# Editing a minibinder against a bacterial PIN domain-containing protein

Target sequence: MERAGVKYLLDTAVWINGVTLPEVLPQRIRRVLAKEDLKALCSVSLLETAILYRLRRLEFEGTLPDLFAAGLSADLRLVELTPAIAARTNELPQDFPGDPFDRTIVATAAVLNLRLITADSAIRDSRSCAVVYYPFKPSRART

Starting binder, an 80-residue minibinder: SLDLDGRLRFENPEDFFAAADEFLATYPELSDDEFPDVGADLYFEVRALFRRYAGDPEVDARLWLYHVRLISAFFSRDQQ

Backbone model:
């Protein structure tokens, strides 16, 4: 069953960058993120964010609850794990990467018929869900 | 900026497993500056290895175990 209004699922990196460093995202992605009530985030992305915070890999001046308050706006739908989503993680292709965060996120997009915004070419190439792909370019070379 | 794709540093997974075993044995004694750097390198490497060895059930099963053990270590270290 499709959800009315919500069209996009953000992977963890897209969400974090959108909150902390939006200029690394292409303008076409930033335009999607600016639209009201069209985007969702998987709750497992919150745990992945907590790991990255622990490893000091987030560019954010504040506590983890401050980051969540900044990034979990009323127009972002938080999607929780369901039995259907969990079952779908076992139904991804045999050669889908084993990362449990990625499997849950892709399974969520597939079950809810959402387009996953991601820079992960392996997820795109798996064809396990619909994607909005963009290549990630973390820095301009000094050339 | 945040890139979760990771980069593969080891040509075979056994070298990664050895590096991860050393971290798991020593992480309580790493300095506050060393811990997140070594931990992040291993976390991103396991993500790259999941992609490289997708479809290899023996490597995939071991990567799952190390993924769990690394995350457990990250949260077991005392916070500052």
């Amino acid at each position: 069953m499709e959800r009315a209004g919500v069209k996009y699922l953000l992977d963890t990196a897209v969400w974090i960058n959108g909150v902390t460093l939006p200029e690394v995202l292409p303008q076409r992605i930033r335009r999607v993120l600016a639209k009201e009530d069209l985007k969702a985030l998987c709750s497992v992305s919150l745990l992945e964010t907590a790991i990255l915070y622990r490893l000091r890999r987030l560019e954010f001046e504040g506590t983890l609850p401050d980051l969540f308050a900044a990034g979990l706006s009323a127009d972002l739908r938080l999607v929780e794990l369901t039995p259907a989503i969990a079952a779908r993680t076992n139904e991804l292709p045999q050669d889908f990467p084993g990362d449990p965060f990625d499997r849950t996120i892709v399974a969520t997009a597939a079950v809810l018929n959402l387009r996953l915004i991601t820079a992960d070419s392996a997820i795109r190439d798996s064809r396990s869900c619909a994607v909005v792909y963009y290549p990630f370019k973390p820095s301009r070379a000094r050339t | 900026s945040l890139d979760l794709d990771g980069r593969l540093r080891f040509e075979n997974p056994e070298d990664f497993f050895a590096a991860a075993d050393e971290f798991l044995a020593t992480y309580p004694e790493l300095s506050d500056d060393e811990f997140p750097d070594v931990g992040a390198d291993l976390y991103f490497e396991v993500r790259a290895l999941f992609r490289r060895y997708a479809g290899d059930p023996e490597v995939d099963a071991r990567l799952w175990l190390y993924h769990v053990r690394l995350i457990s270590a990250f949260f077991s270290r005392d916070q500052q």

All structures and binding outcomes here are computed predictions, not measurements.

## Trial 1

Q: The starting binder is the first template, the best design so far. Its A40, in helix 2, rests against target L55 and R57, while loop residue G55 grazes target Q94 and D95. Could you tell me whether A40R+G55S improves predicted affinity?

A: No, predicted affinity drops sharply, and the template stays. R40 hydrogen-bonds to the target L55 backbone, but binder D37 loses its salt bridge to target R57. A long cation may crowd that arginine, though G55S could share the blame.

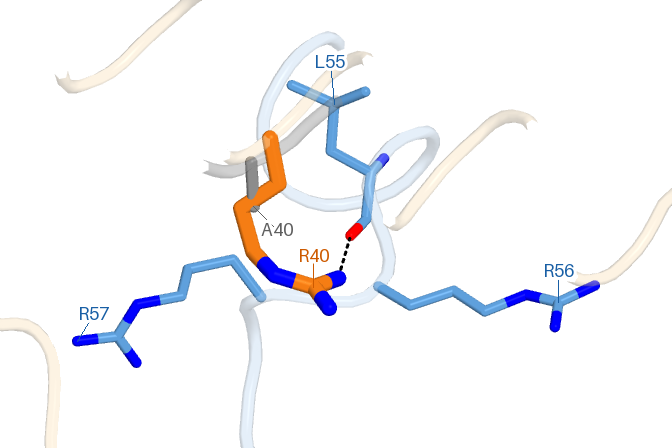
A40R beside target L55, R56 and R57, with the old side chain gray, the new one orange and target residues blue. Here and below, any dashes link polar atoms that lie close in one sampled model; the text follows the consensus of the predictions, so the two can differ.

## Trial 2

Q: Binder loop residue L4 contacts target T12, A13 and L52, and A54 contacts target P97. How does predicted affinity change with L4Q+A54E?

A: It falls steeply, and the variant cannot be placed reliably on the target. Both edits make nonpolar contacts polar, a plausible cost. The template stays.

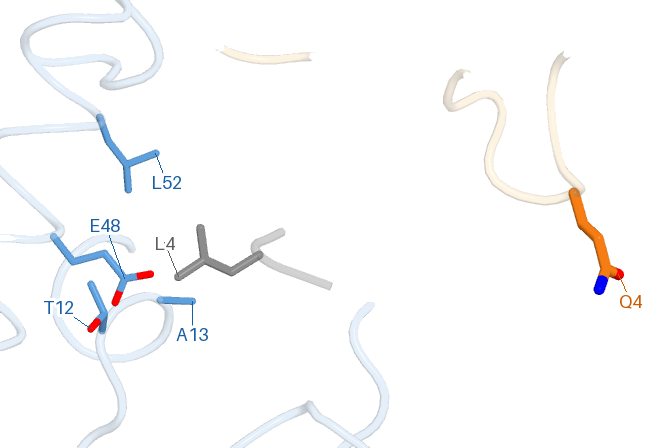
L4Q, laid onto the earlier pose, near target T12, A13, E48 and L52.

## Trial 3

Q: Binder L2 touches target I16, N17 and L52. In helix 2, Y43 hydrogen-bonds to target E48 and lies against I51 and L55, while R47 pairs with target E48, D99 and D102. Is L2A+Y43D+R47H likely to gain or lose affinity?

A: Likely to lose a great deal, so the template stays. No dependable pose emerges. Removing a cation and adding an anion beside acidic target residues probably hurts.

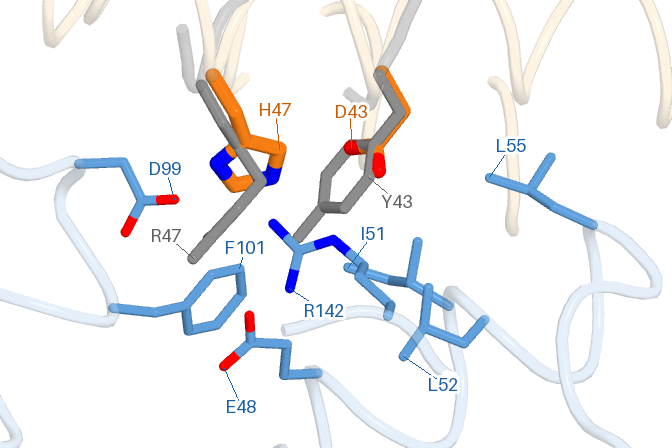
Y43D+R47H near target E48, I51, L55 and D99.

## Trial 4

Q: Binder H67, in helix 3, sits against target P100 and F101. Would you tell me whether H67F improves predicted affinity?

A: Yes, predicted affinity improves, and this becomes the template. F67 keeps both partners, and a nonpolar ring probably suits them better than polar histidine. The gain comes even though binder Y43 loses its hydrogen bond to target E48.

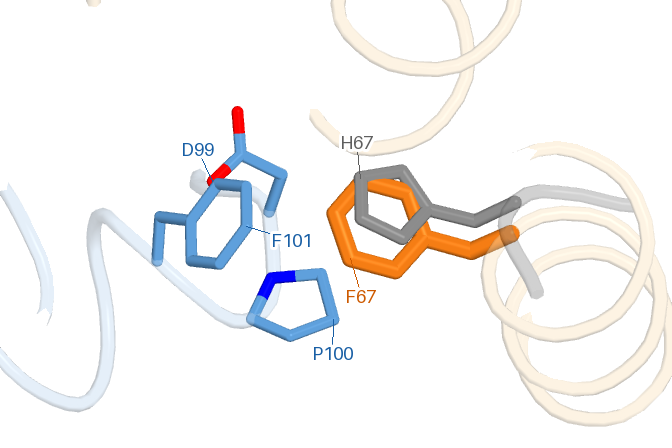
H67F beside target D99, P100 and F101.

## Trial 5

Q: Binder D32, in helix 2, has a backbone hydrogen bond with target R56. What does D32E do to predicted affinity?

A: It holds steady, and the template stays. The longer acid only brushes target R56, suggesting that the hydrogen bond contributes little.

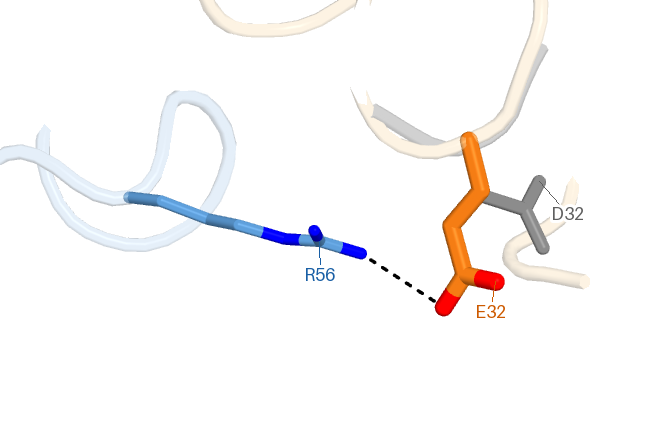
D32E beside target R56.

## Trial 6

Q: Binder S1 and D3, in the opening loop, and P28, in helix 1, have no consistent target contacts in the template. Is S1M+D3R+P28Q likely to gain or lose affinity?

A: Likely neither, so the template stays. M1 skims target L21, R57 and R142, and the other two remain unengaged, which may explain the tolerance.

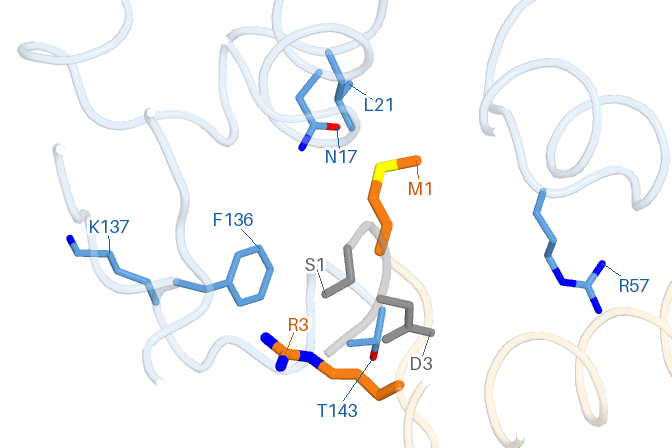
S1M+D3R near target N17, L21, R57 and F136, with the old binder laid onto the new pose.

## Trial 7

Q: Binder A40 nestles against target L55 and R57. Can you say whether A40E improves predicted affinity?

A: No, predicted affinity drops sharply, and the template stays. E40 forms a salt bridge with target R57, but its contact with L55 goes, and binder R7 ends up near the like-charged R57. With both charges faring badly here, the site seems to favor a small, nonpolar residue.

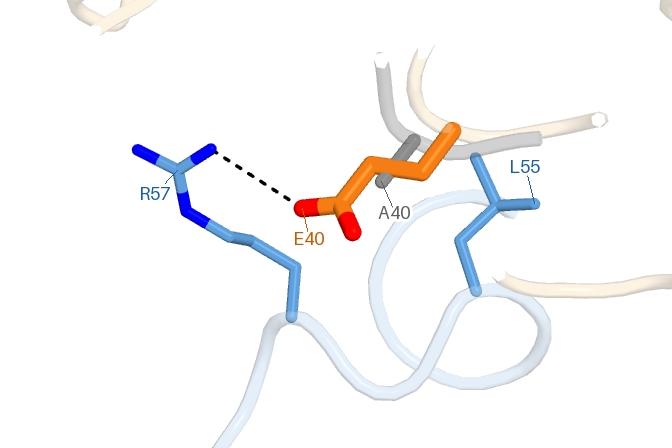
A40E beside target L55 and R57.

## Trial 8

Q: Binder L2 contacts target A13, I16 and L52, while D32 and loop residue R77 have backbone hydrogen bonds with target R56 and R54, respectively. Describe the predicted effect of L2I+D32E+R77K.

A: Predicted affinity holds steady, and the template stays. I2 has no lasting contact, E32 keeps its bond, and K77 lies against target R54. Binder D78 gains a salt bridge to R54 as binder D33 loses one to R56, perhaps an even trade.

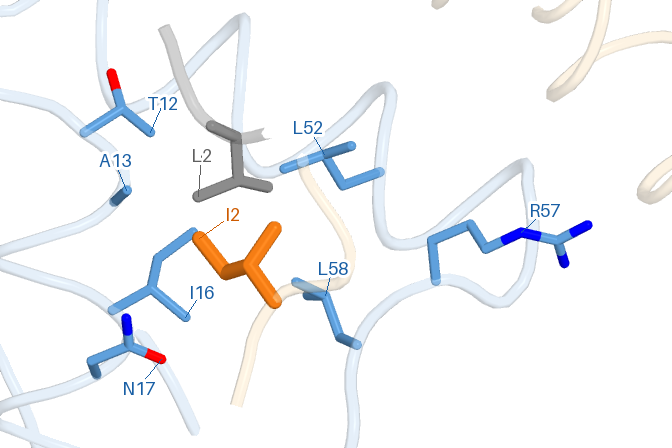
L2I near target A13, I16 and L52, with the old binder laid onto the new pose.

## Trial 9

Q: Binder Y43 contacts target I51, L52 and L55. In helix 3, F67 meets target P100 and F101, and I71 meets target I51 and F101. Is Y43F+F67L+I71E likely to gain or lose affinity?

A: Likely to lose, so the template stays. F43 reaches target F101, but L67 and E71 both let go of it. Losing a ring and putting a charge against this hydrophobic patch are both plausible costs.

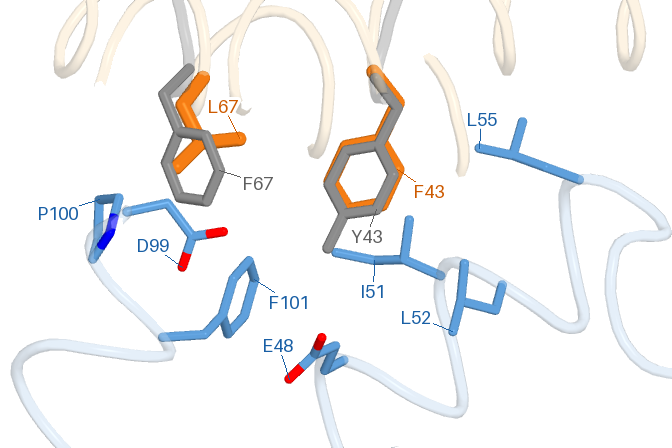
Y43F+F67L near target I51, L55, P100 and F101.

## Trial 10

Q: Binder D5 has no stable contact, F50 in helix 2 covers target G98, D99 and P100, and A54 touches target D95 and P97. Could you tell me whether D5A+F50M+A54V improves predicted affinity?

A: No, predicted affinity drops, and the template stays. A5 remains free, M50 only grazes the ring's former partners, and V54 loses target P97. The fit along this target loop probably loosens.

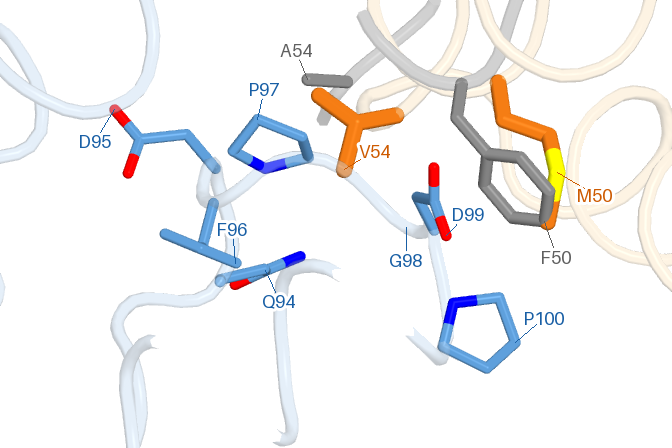
A54V+F50M along the target stretch from Q94 to P100.

## Trial 11

Q: Binder P36, in helix 2, leans on target L55 and R56, and R47 forms salt bridges with target E48 and D99. How does predicted affinity change with P36T+R47K?

A: It rises, and this becomes the template. Both new residues keep those partners. Binder Y43 regains its hydrogen bond to target E48, and binder D32 trades its backbone bond with target R56 for a salt bridge. Replacing proline may relax the helix, or lysine may fit the acids better; this trial cannot separate the two.

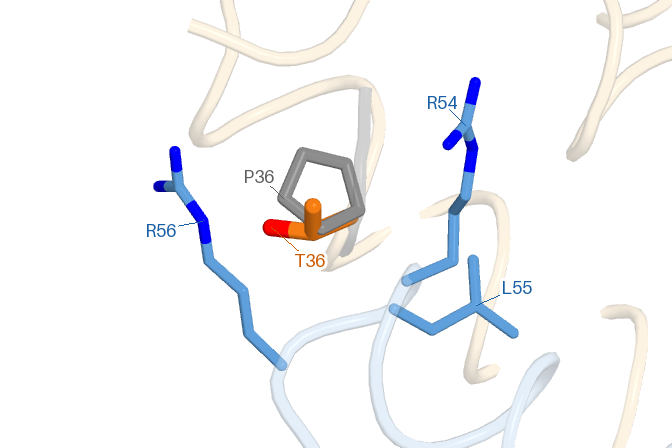
P36T beside target R54, L55 and R56.

## Trial 12

Q: Binder R51, in helix 2, touches target P97 and forms a salt bridge with target D120. Is R51F likely to gain or lose affinity?

A: Likely to lose, so the template stays. F51 contacts target P97, G98, D120 and A122, but the broader packing apparently cannot replace the charge pair.

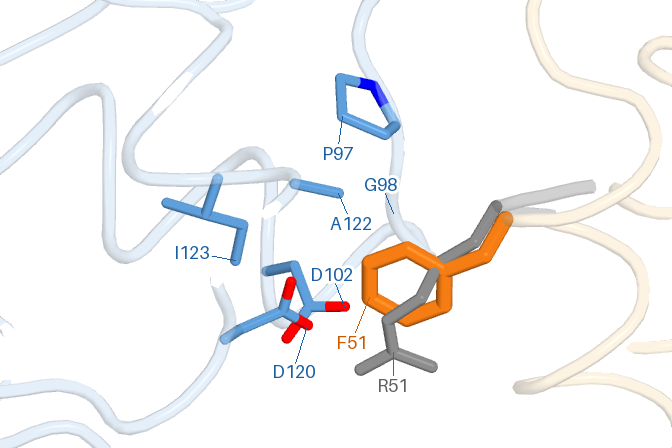
R51F near target P97, G98, D120 and A122.

## Trial 13

Q: Binder D3 is unengaged, W64 in helix 3 contacts target P100 and R103, and Q79 in the tail touches target R54. Would you tell me whether D3Q+W64F+Q79W improves predicted affinity?

A: No, predicted affinity is steady, and the template stays. Q3 reaches target F136 and W79 adds target R56, while F64 loses target R103. These changes may be minor or may cancel.

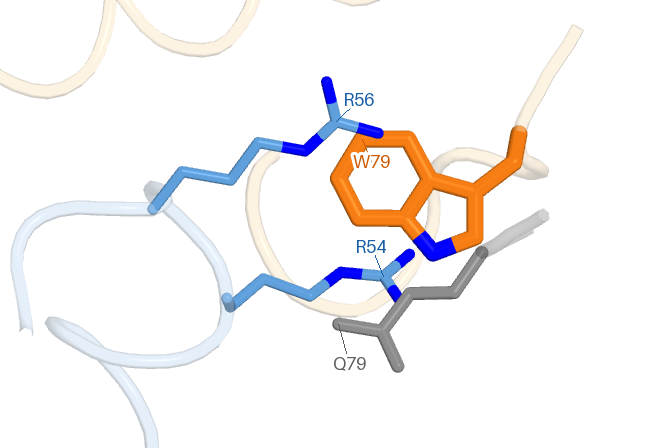
Q79W near target R54 and R56, with the old binder laid onto the new pose.

## Trial 14

Q: Binder G39, in helix 2, brushes target L55, and A54 rests on target D95 and P97. What does G39V+A54S do to predicted affinity?

A: It falls steeply, and the template stays. S54 hydrogen-bonds to the target D95 backbone but loses P97. V39 still only brushes target L55, yet binder D32 and D37 lose their salt bridges to target R56 and R57. Valine's bulk may shift the helix, though neither edit is tested alone.

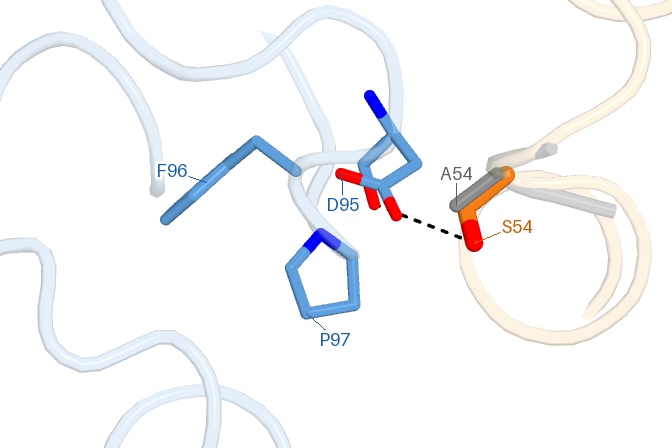
A54S beside target D95, F96 and P97.

## Trial 15

Q: In helix 3, binder F74 contacts target I51 and L55, and F75 contacts target L47, A50, I51 and R54. Both have backbone hydrogen bonds with target R54. Is F74L+F75V likely to gain or lose affinity?

A: Likely to lose, so the template stays. The hydrogen bonds survive and L74 keeps its partners, but V75 packs only against target I51. Shrinking both rings probably leaves this hydrophobic surface less well covered.

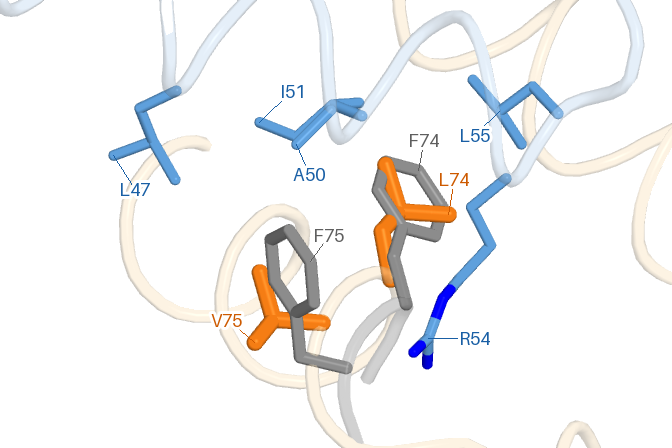
F74L+F75V near target L47, A50, I51, R54 and L55.

## Trial 16

Q: Binder L2 touches target A13, F67 spans target D99, P100 and F101, and F74 covers target I51 and L55. Can you say whether L2Y+F67M+F74L improves predicted affinity?

A: No, predicted affinity drops, and the template stays. Y2 finds no stable partner, M67 loses target D99, and L74 loses target I51. Binder positions 67 and 74 may prefer rings, though the evidence comes from combined edits.

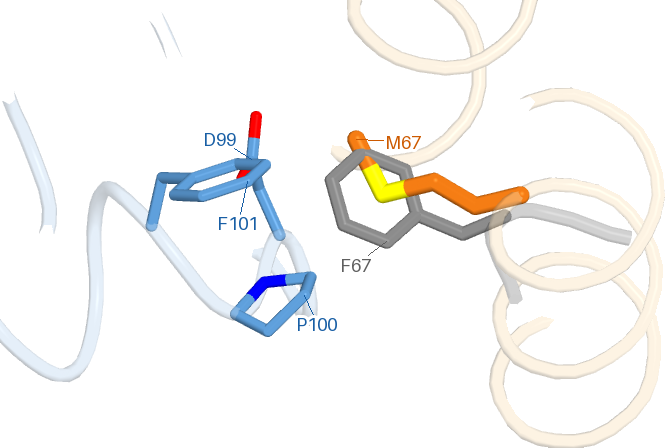
F67M beside target D99, P100 and F101.

## Trial 17

Q: Binder L2 meets target A13, and F74 lies on target I51 and L55. Describe the predicted effect of L2F+F74Y.

A: Predicted affinity holds steady, and the template stays. Y74 preserves the ring and its contacts, which probably explains the tolerance. F2 adds target I16 and L52 without evident benefit.

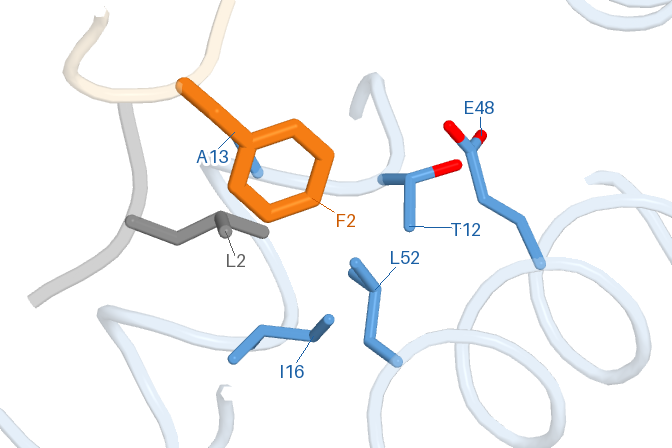
L2F near target A13, I16 and L52, with the old binder laid onto the new pose.

## Trial 18

Q: Binder L2 touches target A13, K47 pairs with target E48 and D99, and P57 in helix 3 has no regular contact. Is L2F+K47V+P57S likely to gain or lose affinity?

A: Likely to lose, so the template stays. V47 forms neither salt bridge, and binder Y43 loses its hydrogen bond to target E48. With F2 and S57 unengaged, the missing charge is the likeliest cause.

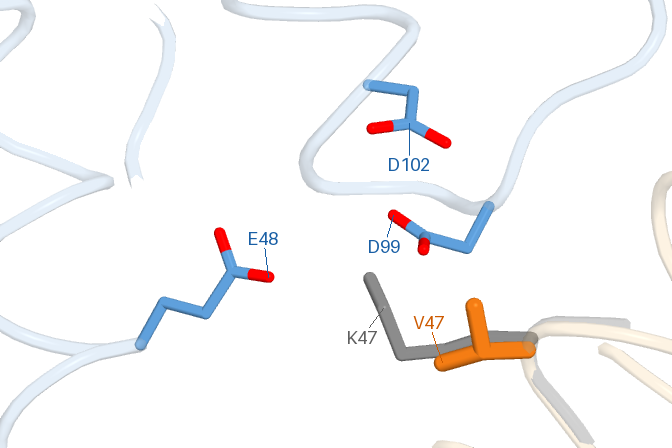
K47V near target E48, D99 and D102.

## Trial 19

Q: Binder F75 contacts target L47, A50, I51 and R54. In the tail, R77 has a backbone hydrogen bond with target R54, which D78 only grazes. Could you tell me whether F75L+R77K+D78P improves predicted affinity?

A: Yes, predicted affinity improves, and this becomes the template. L75 keeps target L47 and I51. K77 and P78 both have backbone bonds with target R54, which also gains a salt bridge from binder D32 and contact with binder F35. Proline may steady the tail around that arginine, but no edit can be credited alone.

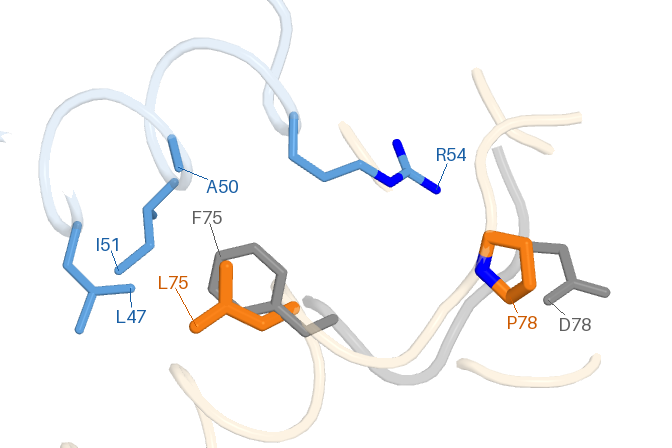
F75L+D78P near target L47, A50, I51 and R54.

## What the predictions favor

The best design carries P36T+R47K+H67F+F75L+R77K+D78P and is predicted to bind far better than the start, with a confidently modelled interface.

Final binder: SLDLDGRLRFENPEDFFAAADEFLATYPELSDDEFTDVGADLYFEVKALFRRYAGDPEVDARLWLYFVRLISAFLSKPQQ

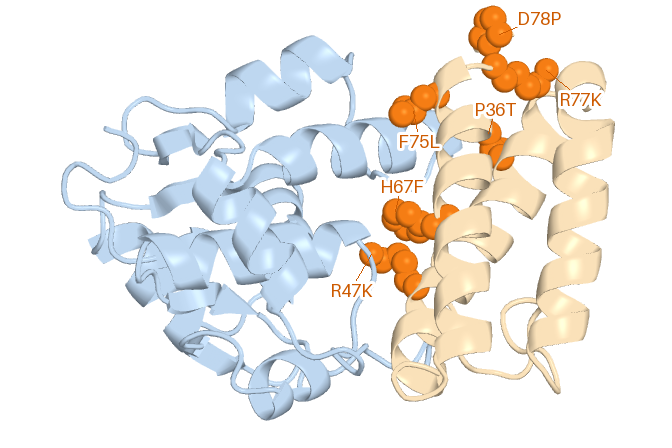
The final complex, with the target pale blue, the binder pale orange and side chains that differ from the start as orange spheres.

The predictions favor nonpolar cover for target I51, L52, L55, P100 and F101. Binder Y43, F44, F67, I71 and F74 supply it, with F50 lying along target G98 to P100. Phenylalanine beats histidine at binder position 67, tyrosine is tolerated at 74, and leucine can serve at 75.

Around that patch, the models favor complementary charges. Binder K47 meets target E48 and D99, binder R51 meets target D120, and binder D32, D33 and D37 face target R54, R56 and R57. The binder's tail holds R54 through backbone hydrogen bonds, while its first three residues appear forgiving.

The predictions argue against a long, charged residue at binder position 40, even one that makes a salt bridge, and against removing the positive charge at 47 or 51. Less certainly, because the edits came in groups, they favor keeping G39 and A54 small, retaining the rings at 50, 67 and 74, and keeping acids out of 43 and 71.